# Nanobody mutations against a TerB family protein

The target was a TerB family tellurite resistance protein from Gammaproteobacteria, possibly a single domain of it. The site was a mostly helical surface with adjoining loops, mixing hydrophobic and charged side chains.

Target sequence: MRGWLKGLNSGRTVCPQQDQRRAAAALMYEVARADGQWQESESRALIQRMAARWQLTGEDAEALLDEARHTAENATDYHELIRTLRQWQPEERRDLIIDMWAVAHADGEVHPQEEYVIRKVGDLLYVAHSDFIRGKLGNV

Starting nanobody sequence: QVQLVESGGGLVQPRGSLRLSCAASGFTEPPVIMSWYRQAPGKEREMVSTILTLIGLTNYSDSVKGRFTISRDNAKNTVYLHMNSLKPEDTAVYYCNALSLDGDPWGQGTQVTVSS

Predicted complex (target, then binder):
Amino acid sequence: MRGWLKGLNSGRTVCPQQDQRRAAAALMYEVARADGQWQESESRALIQRMAARWQLTGEDAEALLDEARHTAENATDYHELIRTLRQWQPEERRDLIIDMWAVAHADGEVHPQEEYVIRKVGDLLYVAHSDFIRGKLGNV
Amino acid sequence: QVQLVESGGGLVQPRGSLRLSCAASGFTEPPVIMSWYRQAPGKEREMVSTILTLIGLTNYSDSVKGRFTISRDNAKNTVYLHMNSLKPEDTAVYYCNALSLDGDPWGQGTQVTVSS
Repeated sequence: MRGWLKGLNSGRTVCPQQDQRRAAAALMYEVARADGQWQESESRALIQRMAARWQLTGEDAEALLDEARHTAENATDYHELIRTLRQWQPEERRDLIIDMWAVAHADGEVHPQEEYVIRKVGDLLYVAHSDFIRGKLGNV
Repeated sequence: QVQLVESGGGLVQPRGSLRLSCAASGFTEPPVIMSWYRQAPGKEREMVSTILTLIGLTNYSDSVKGRFTISRDNAKNTVYLHMNSLKPEDTAVYYCNALSLDGDPWGQGTQVTVSS
């Protein structure tokens, strides 16, 4: 069972959603470590959000996180990540921002650097201000 | 129009140092992310270093960690790549890229040649 099979539709390449999911996982991972520290609670939250959002098994979600971690260890290509995610539908980009906020809340506090990065990533993905505020209010 | 202009490339001896500059202009606010890429002849373009400009979060490819440092001067809207302990395998055209609300431009590139 592999989550990337779920998104194969007419008019897409063989693995377009898998590439988009890899880009999203890489971006969520980079945001979660924005203050230079990676928390076990953030790792679990990221796995849970990906699994729920894309109907992945825990095993497949852990594999996706491992890919994201390896991307960061070999330097993240932000140009390609953002280009890939901009091909998503507006609702999917909005949901990514909501997921980033959920991960940021996982340790009970949202660090200022995490909030800033989430805000700027939302800007780069053209997420509407009202949708960003909705994601943020989940941390009050 | 948004624009990036690289400068500072040249010929350098092994173990030498060089500083590249990337001047950004035409942006309504500082680019969110600025990055250095390089492309050697016959190879794919690869990421070298990146900075999230307003908080200074940096990242480096393994091949340059400990030798290269990315930095910014927000007053000049310029990002630098400080290259130390240069090796022949660092020979490439170096490109600057920005990710911003105003566009994602690439610079024209600047040649760095490390003599063998």

All structures and binding changes described here were predicted by computation, and none was observed experimentally. Residues were numbered sequentially along each chain, not by an antibody convention. Every mutation was in the nanobody, and each design was made from and compared with the running best, initially the starting sequence.

## Design 1: L99F

L99, in CDR3, lay against target Y78, H79, I82 and L124. Replacing it with phenylalanine was predicted to diminish binding greatly, and the mutation was dropped. The variant could not be placed reliably on the target. A space bounded by four residues may have suited leucine but left too little room for a rigid ring.

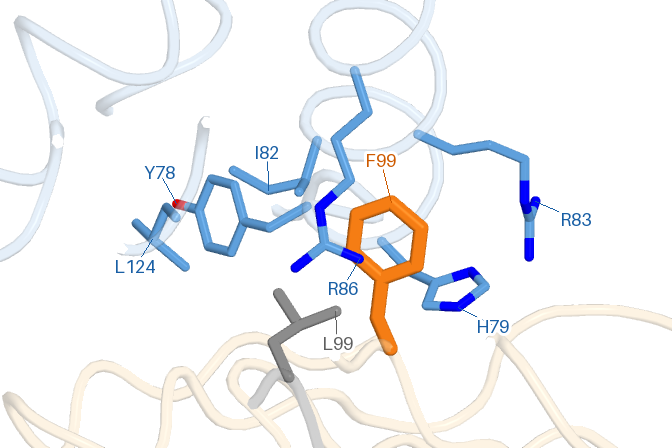
L99F near target Y78, H79, I82 and L124, with the old side chain gray, the new one orange and target residues blue. Each close-up shows one of several predicted models, with close polar atoms joined by dashes; the discussion ignores those that don't recur across predictions.

## Design 2: L54F/L57R

In CDR2, L54 touched target Y116 and L57 touched target A34. Predicted affinity was higher with the two mutations, and this design became the running best.

F54 reached target Y116, V117 and K120, and made a backbone hydrogen bond with Q113. R57 formed a salt bridge with target E30 and a hydrogen bond to the backbone of R33, although it sat close to that residue's positive charge. Broader nonpolar coverage and the new ion pair were both plausible contributors, but their effects were not separated.

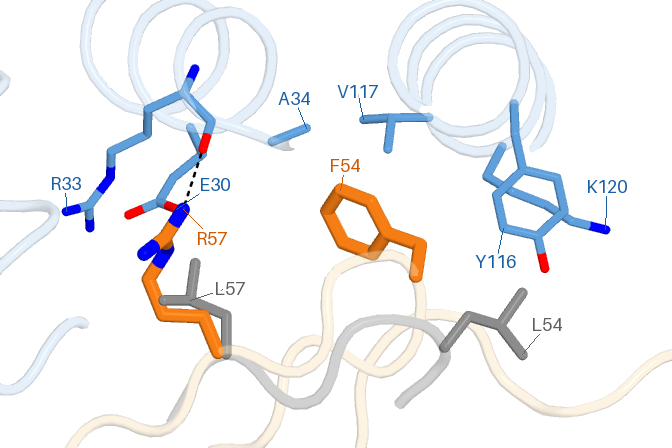
L54F/L57R near target E30, R33, A34, Y116, V117 and K120, with the earlier binder overlaid on the new pose.

## Design 3: F54R

The ring of F54 covered target Y116, V117 and K120. With arginine in its place, the modelled interface deteriorated severely, and F54 was kept. No dependable binding arrangement emerged. The mutation probably sacrificed hydrophobic contact while bringing a positive charge toward target K120.

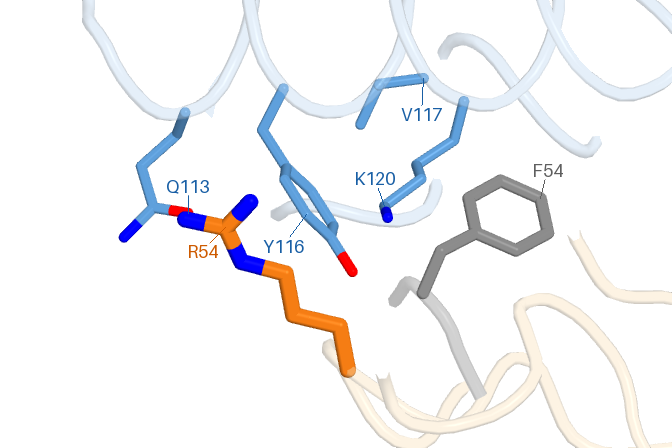
F54R beside target Q113, Y116, V117 and K120.

## Design 4: T50E/F54Y

T50, in CDR2, rested on target Y78, and F54 on target Y116, V117 and K120. The pair of mutations was expected to reduce affinity sharply and was not retained.

E50 still touched target Y78 and hydrogen-bonded to its backbone, but lay near the negative charge of D77. Y54 kept the ring's three neighbors while losing the backbone bond with target Q113. Charge repulsion was a likely cause, though a cost from the tyrosine hydroxyl could not be excluded.

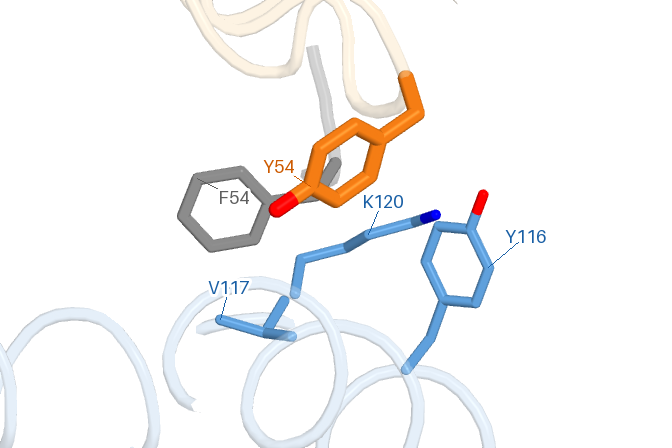
F54Y beside target Y116, V117 and K120.

## Design 5: N97L/L99R

Within CDR3, N97 grazed target H79, while L99 contacted target Y78, H79 and I82. This design was far inferior by the score, leaving the running best unchanged.

The nanobody adopted another pose, in which L97 had no persistent partner and R99 touched only target H79. A charged side chain seemed poorly suited to the largely nonpolar site that leucine had filled, although N97L may have shared the blame.

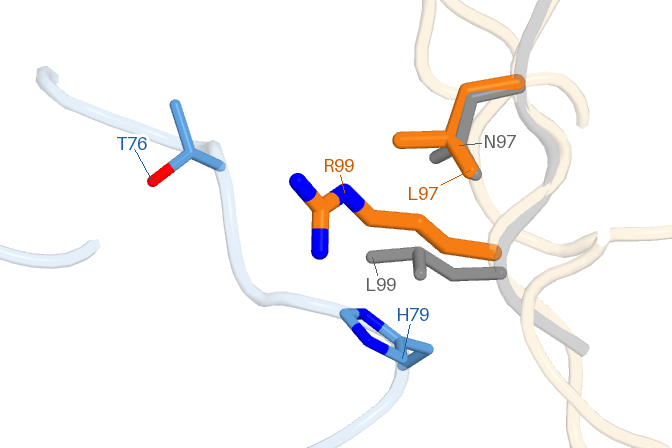
N97L/L99R near target T76 and H79, with the earlier binder overlaid on the new pose.

## Design 6: S100L

S100, in CDR3, only brushed target R86 and L124. Predicted affinity was lower with leucine, so serine stayed.

L100 made the same marginal contacts. Nanobody I33, S35 and L99 gained interactions with target H79, but the salt bridge from nanobody D104 to target R86 disappeared. The larger side chain may have disturbed the loop without finding a useful surface of its own.

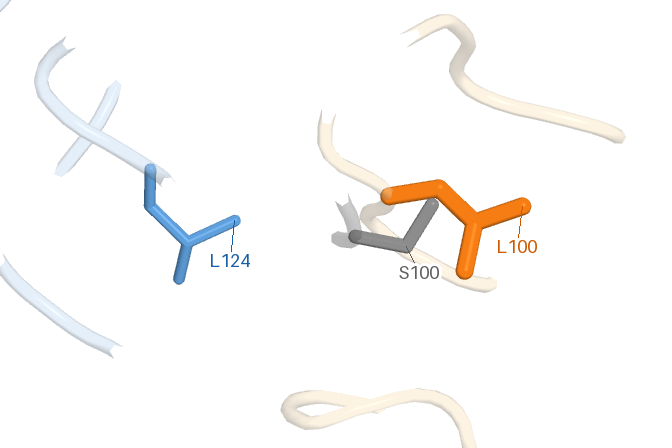
S100L near target L124.

## Design 7: L101P

L101, also in CDR3, lay against target D123. The modelled interface improved with proline, and L101P joined the running best.

P101 preserved that contact and added a backbone hydrogen bond with target Y126. Nanobody R57 also gained a hydrogen bond to the backbone of target A34. Because proline restricts backbone motion, it may have held CDR3 in a shape that fitted the site.

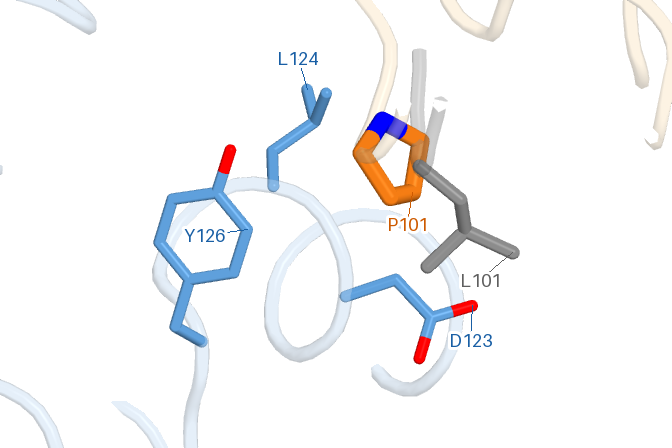
L101P beside target D123, L124 and Y126.

## Design 8: R57L/G103S

R57 formed a salt bridge with target E30 and hydrogen bonds to the backbones of E30, R33 and A34. G103, in CDR3, had no lasting contact with the target. Together the mutations were predicted to diminish binding, and neither was carried forward.

L57 merely rested against target E30, and S103 remained unengaged. Nanobody N59 gained contacts at target A75 and T76, but the nanobody's L99, D104 and W106 lost theirs with target Y78, R86 and H79, respectively. Removal of arginine's polar network offered one explanation, and an altered CDR3 backbone after the loss of glycine offered another.

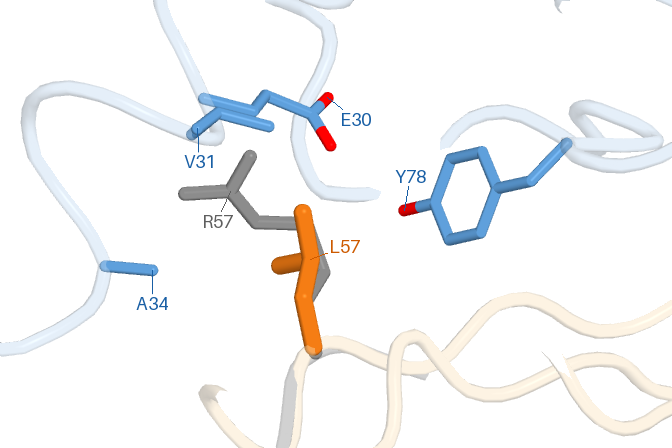
R57L near target E30, V31, A34 and Y78, with the earlier binder overlaid on the new pose.

## Design 9: F54H/N97T

F54 spanned target Y116, V117 and K120, and N97 touched target H79. The resulting design was inferior by the score and was set aside.

T97 maintained the contact with target H79. H54 hydrogen-bonded to target Y116 but no longer reached V117 or K120, and nanobody framework residues Y37 and M47 lost contacts with target D77 and A75. The smaller, more polar ring probably covered the patch less well, although its effect was not isolated.

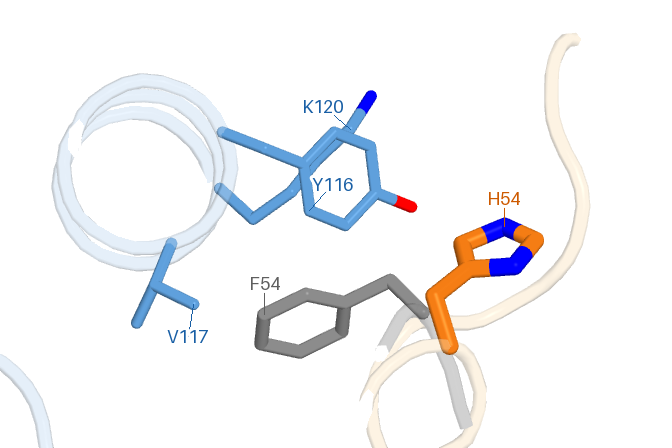
F54H beside target Y116, V117 and K120.

## Design 10: V32A/T50V

V32, in CDR1, touched target K120 and L124, while T50 lay on target Y78. These mutations were expected to enhance affinity, and both entered the running best.

A32 kept only the contact with target L124, and V50 stayed on target Y78. Nanobody E29 gained a salt bridge with target R119, nanobody I33 reached target L124, and nanobody F54 reached target V31. Against this, R57 lost two hydrogen bonds to the target backbone and N97 left target H79. Alanine may have let CDR1 settle closer, while exchanging threonine's hydroxyl for a methyl may have suited the aromatic neighbor. Neither mutation could be credited alone.

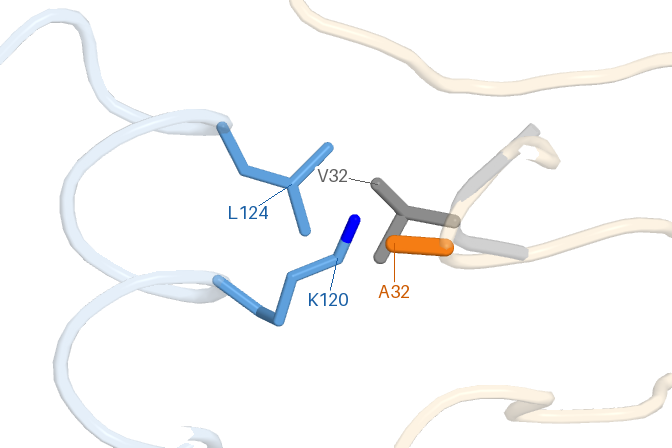
V32A beside target K120 and L124.

## Design 11: D104Y

D104, in CDR3, formed a salt bridge with target R86. Tyrosine gave a much lower predicted affinity and was not adopted.

Y104 touched target I82 and hydrogen-bonded to the backbone of L124, but the pose moved. Nanobody E29 lost its bridge to target R119, and nanobody A32 and I33 separated from target L124. The ring's new contacts apparently failed to offset the missing ion pair and the displacement of CDR1.

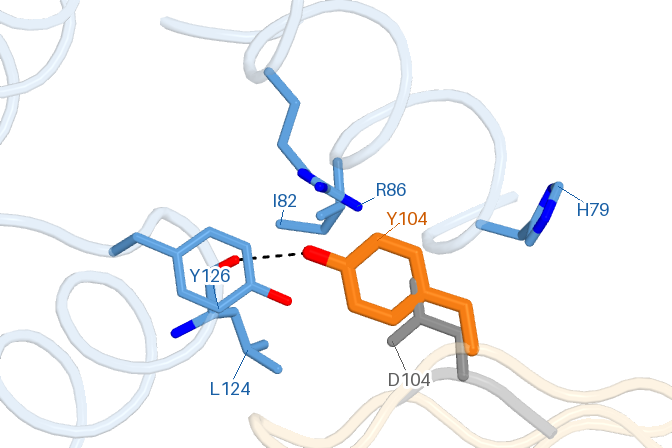
D104Y near target H79, I82, R86, L124 and Y126.

## Design 12: L52F/D104Y

L52, in CDR2, contacted target E30 and Y78, and D104 was paired with target R86. The modelled interface deteriorated markedly, so the running best stood.

F52 had the same partners as leucine. Y104 lay against target I82, R83 and R86, with hydrogen bonds to R86 and the L124 backbone. However, nanobody F54 lost target V31 and V121, and nanobody E29 again lost target R119. Since D104Y alone had carried a large predicted penalty, it could have accounted for this result, leaving the effect of L52F uncertain.

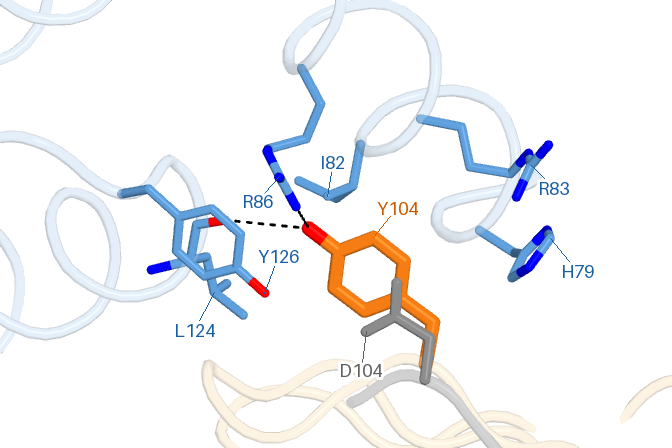
D104Y near target H79, I82, R83, R86, L124 and Y126.

## Design 13: F54K/R57D

By this stage F54 contacted target V31, Y116, V117, K120 and V121, while R57 paired with target E30 and touched A34. The double mutation was predicted to diminish binding drastically and was discarded.

The model found no trustworthy placement for this variant. Lysine would have brought charge into a valine-rich patch near target K120, and aspartate would have turned attraction to target E30 into repulsion. Either could have been responsible.

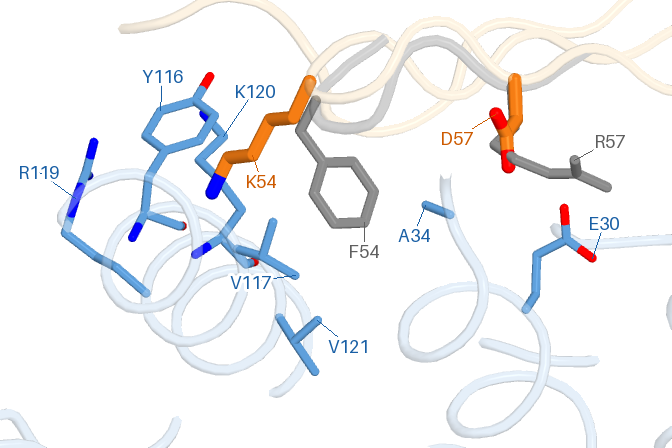
F54K/R57D near target E30, A34, Y116, V117, K120 and V121, with the variant overlaid on the earlier design's pose.

## Design 14: L52S

L52 lay against target E30 and Y78. Shortening it to serine was expected to reduce affinity substantially, and leucine was retained.

S52 made no consistent contact. Nanobody I55 picked up target Y78 and nanobody F54 regained its backbone bond with target Q113, but CDR1 lost its interactions with target R119 and L124. Leucine's nonpolar bulk probably filled a space that helped seat the neighboring loops.

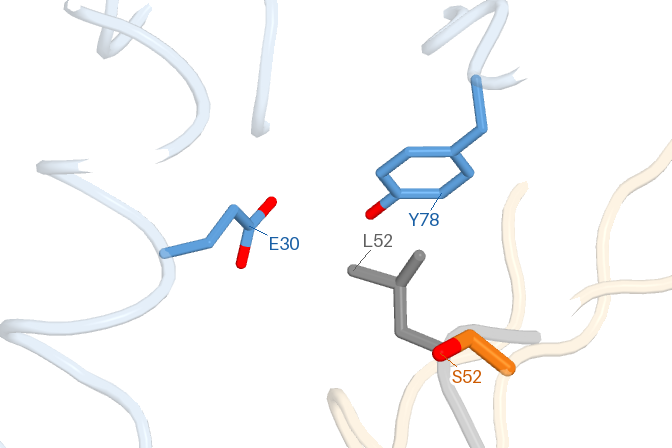
L52S beside target E30 and Y78.

## Design 15: L52Y/I55L

L52 touched target E30 and Y78, and its CDR2 neighbor I55 touched target E30, V31, A34 and V117. Predicted affinity was lower for this design, which did not replace the running best.

In a shifted pose, Y52 contacted target D77, Y78 and H79, hydrogen-bonding to the last two. L55 kept target E30 and V117 and gained Y78, but lost V31 and A34. Nanobody Y37 also lost its hydrogen bond to target D77. The longer tyrosine or the different branching of leucine may have pushed CDR2 out of its earlier fit.

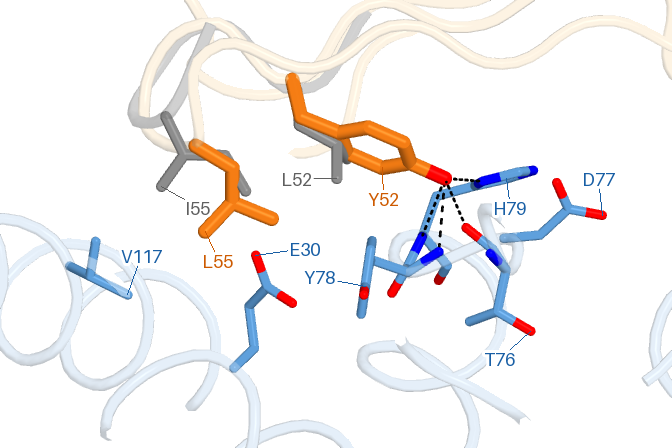
L52Y/I55L near target E30, T76, D77, Y78, H79 and V117, with the earlier binder overlaid on the new pose.

## Overall best design

Design 10, carrying V32A/T50V/L54F/L57R/L101P, was the best overall. Its predicted affinity was far higher than that of the starting nanobody, and its interface was modelled with confidence.

Final sequence: QVQLVESGGGLVQPRGSLRLSCAASGFTEPPAIMSWYRQAPGKEREMVSVILTFIGRTNYSDSVKGRFTISRDNAKNTVYLHMNSLKPEDTAVYYCNALSPDGDPWGQGTQVTVSS

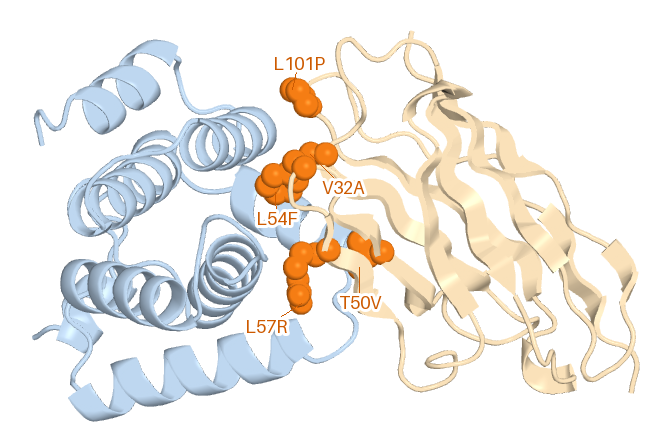
The final complex, with the target pale blue, the binder pale orange and side chains that differ from the start shown as orange spheres.

## What the predictions favored at this site

The predictions favored a well-fitted hydrophobic center. Nanobody F54 and I55 together covered target V31, A34, Y116, V117 and V121, while nanobody I33, V50, L52 and L99 surrounded target Y78. Phenylalanine was preferred at nanobody position 54 and leucine at 52 and 99, with alanine at 32 and valine at 50 supported only as a pair.

Around this center, the favored design matched charges: nanobody R57 with target E30, nanobody D104 with target R86, and nanobody E29 with target R119 and K120. Proline suited nanobody position 101. Framework Y37, M47 and W106 engaged the target from A75 to H79, although they were never varied.

The changes to avoid, by these predictions, were charged or more polar residues at nanobody position 54, a ring or charge at 99, serine at 52, leucine at 100, tyrosine at 104, and probably an acid at 50, near target D77. Several of these were tested only in combination. New hydrogen bonds generally did not compensate when hydrophobic contacts or salt bridges were lost.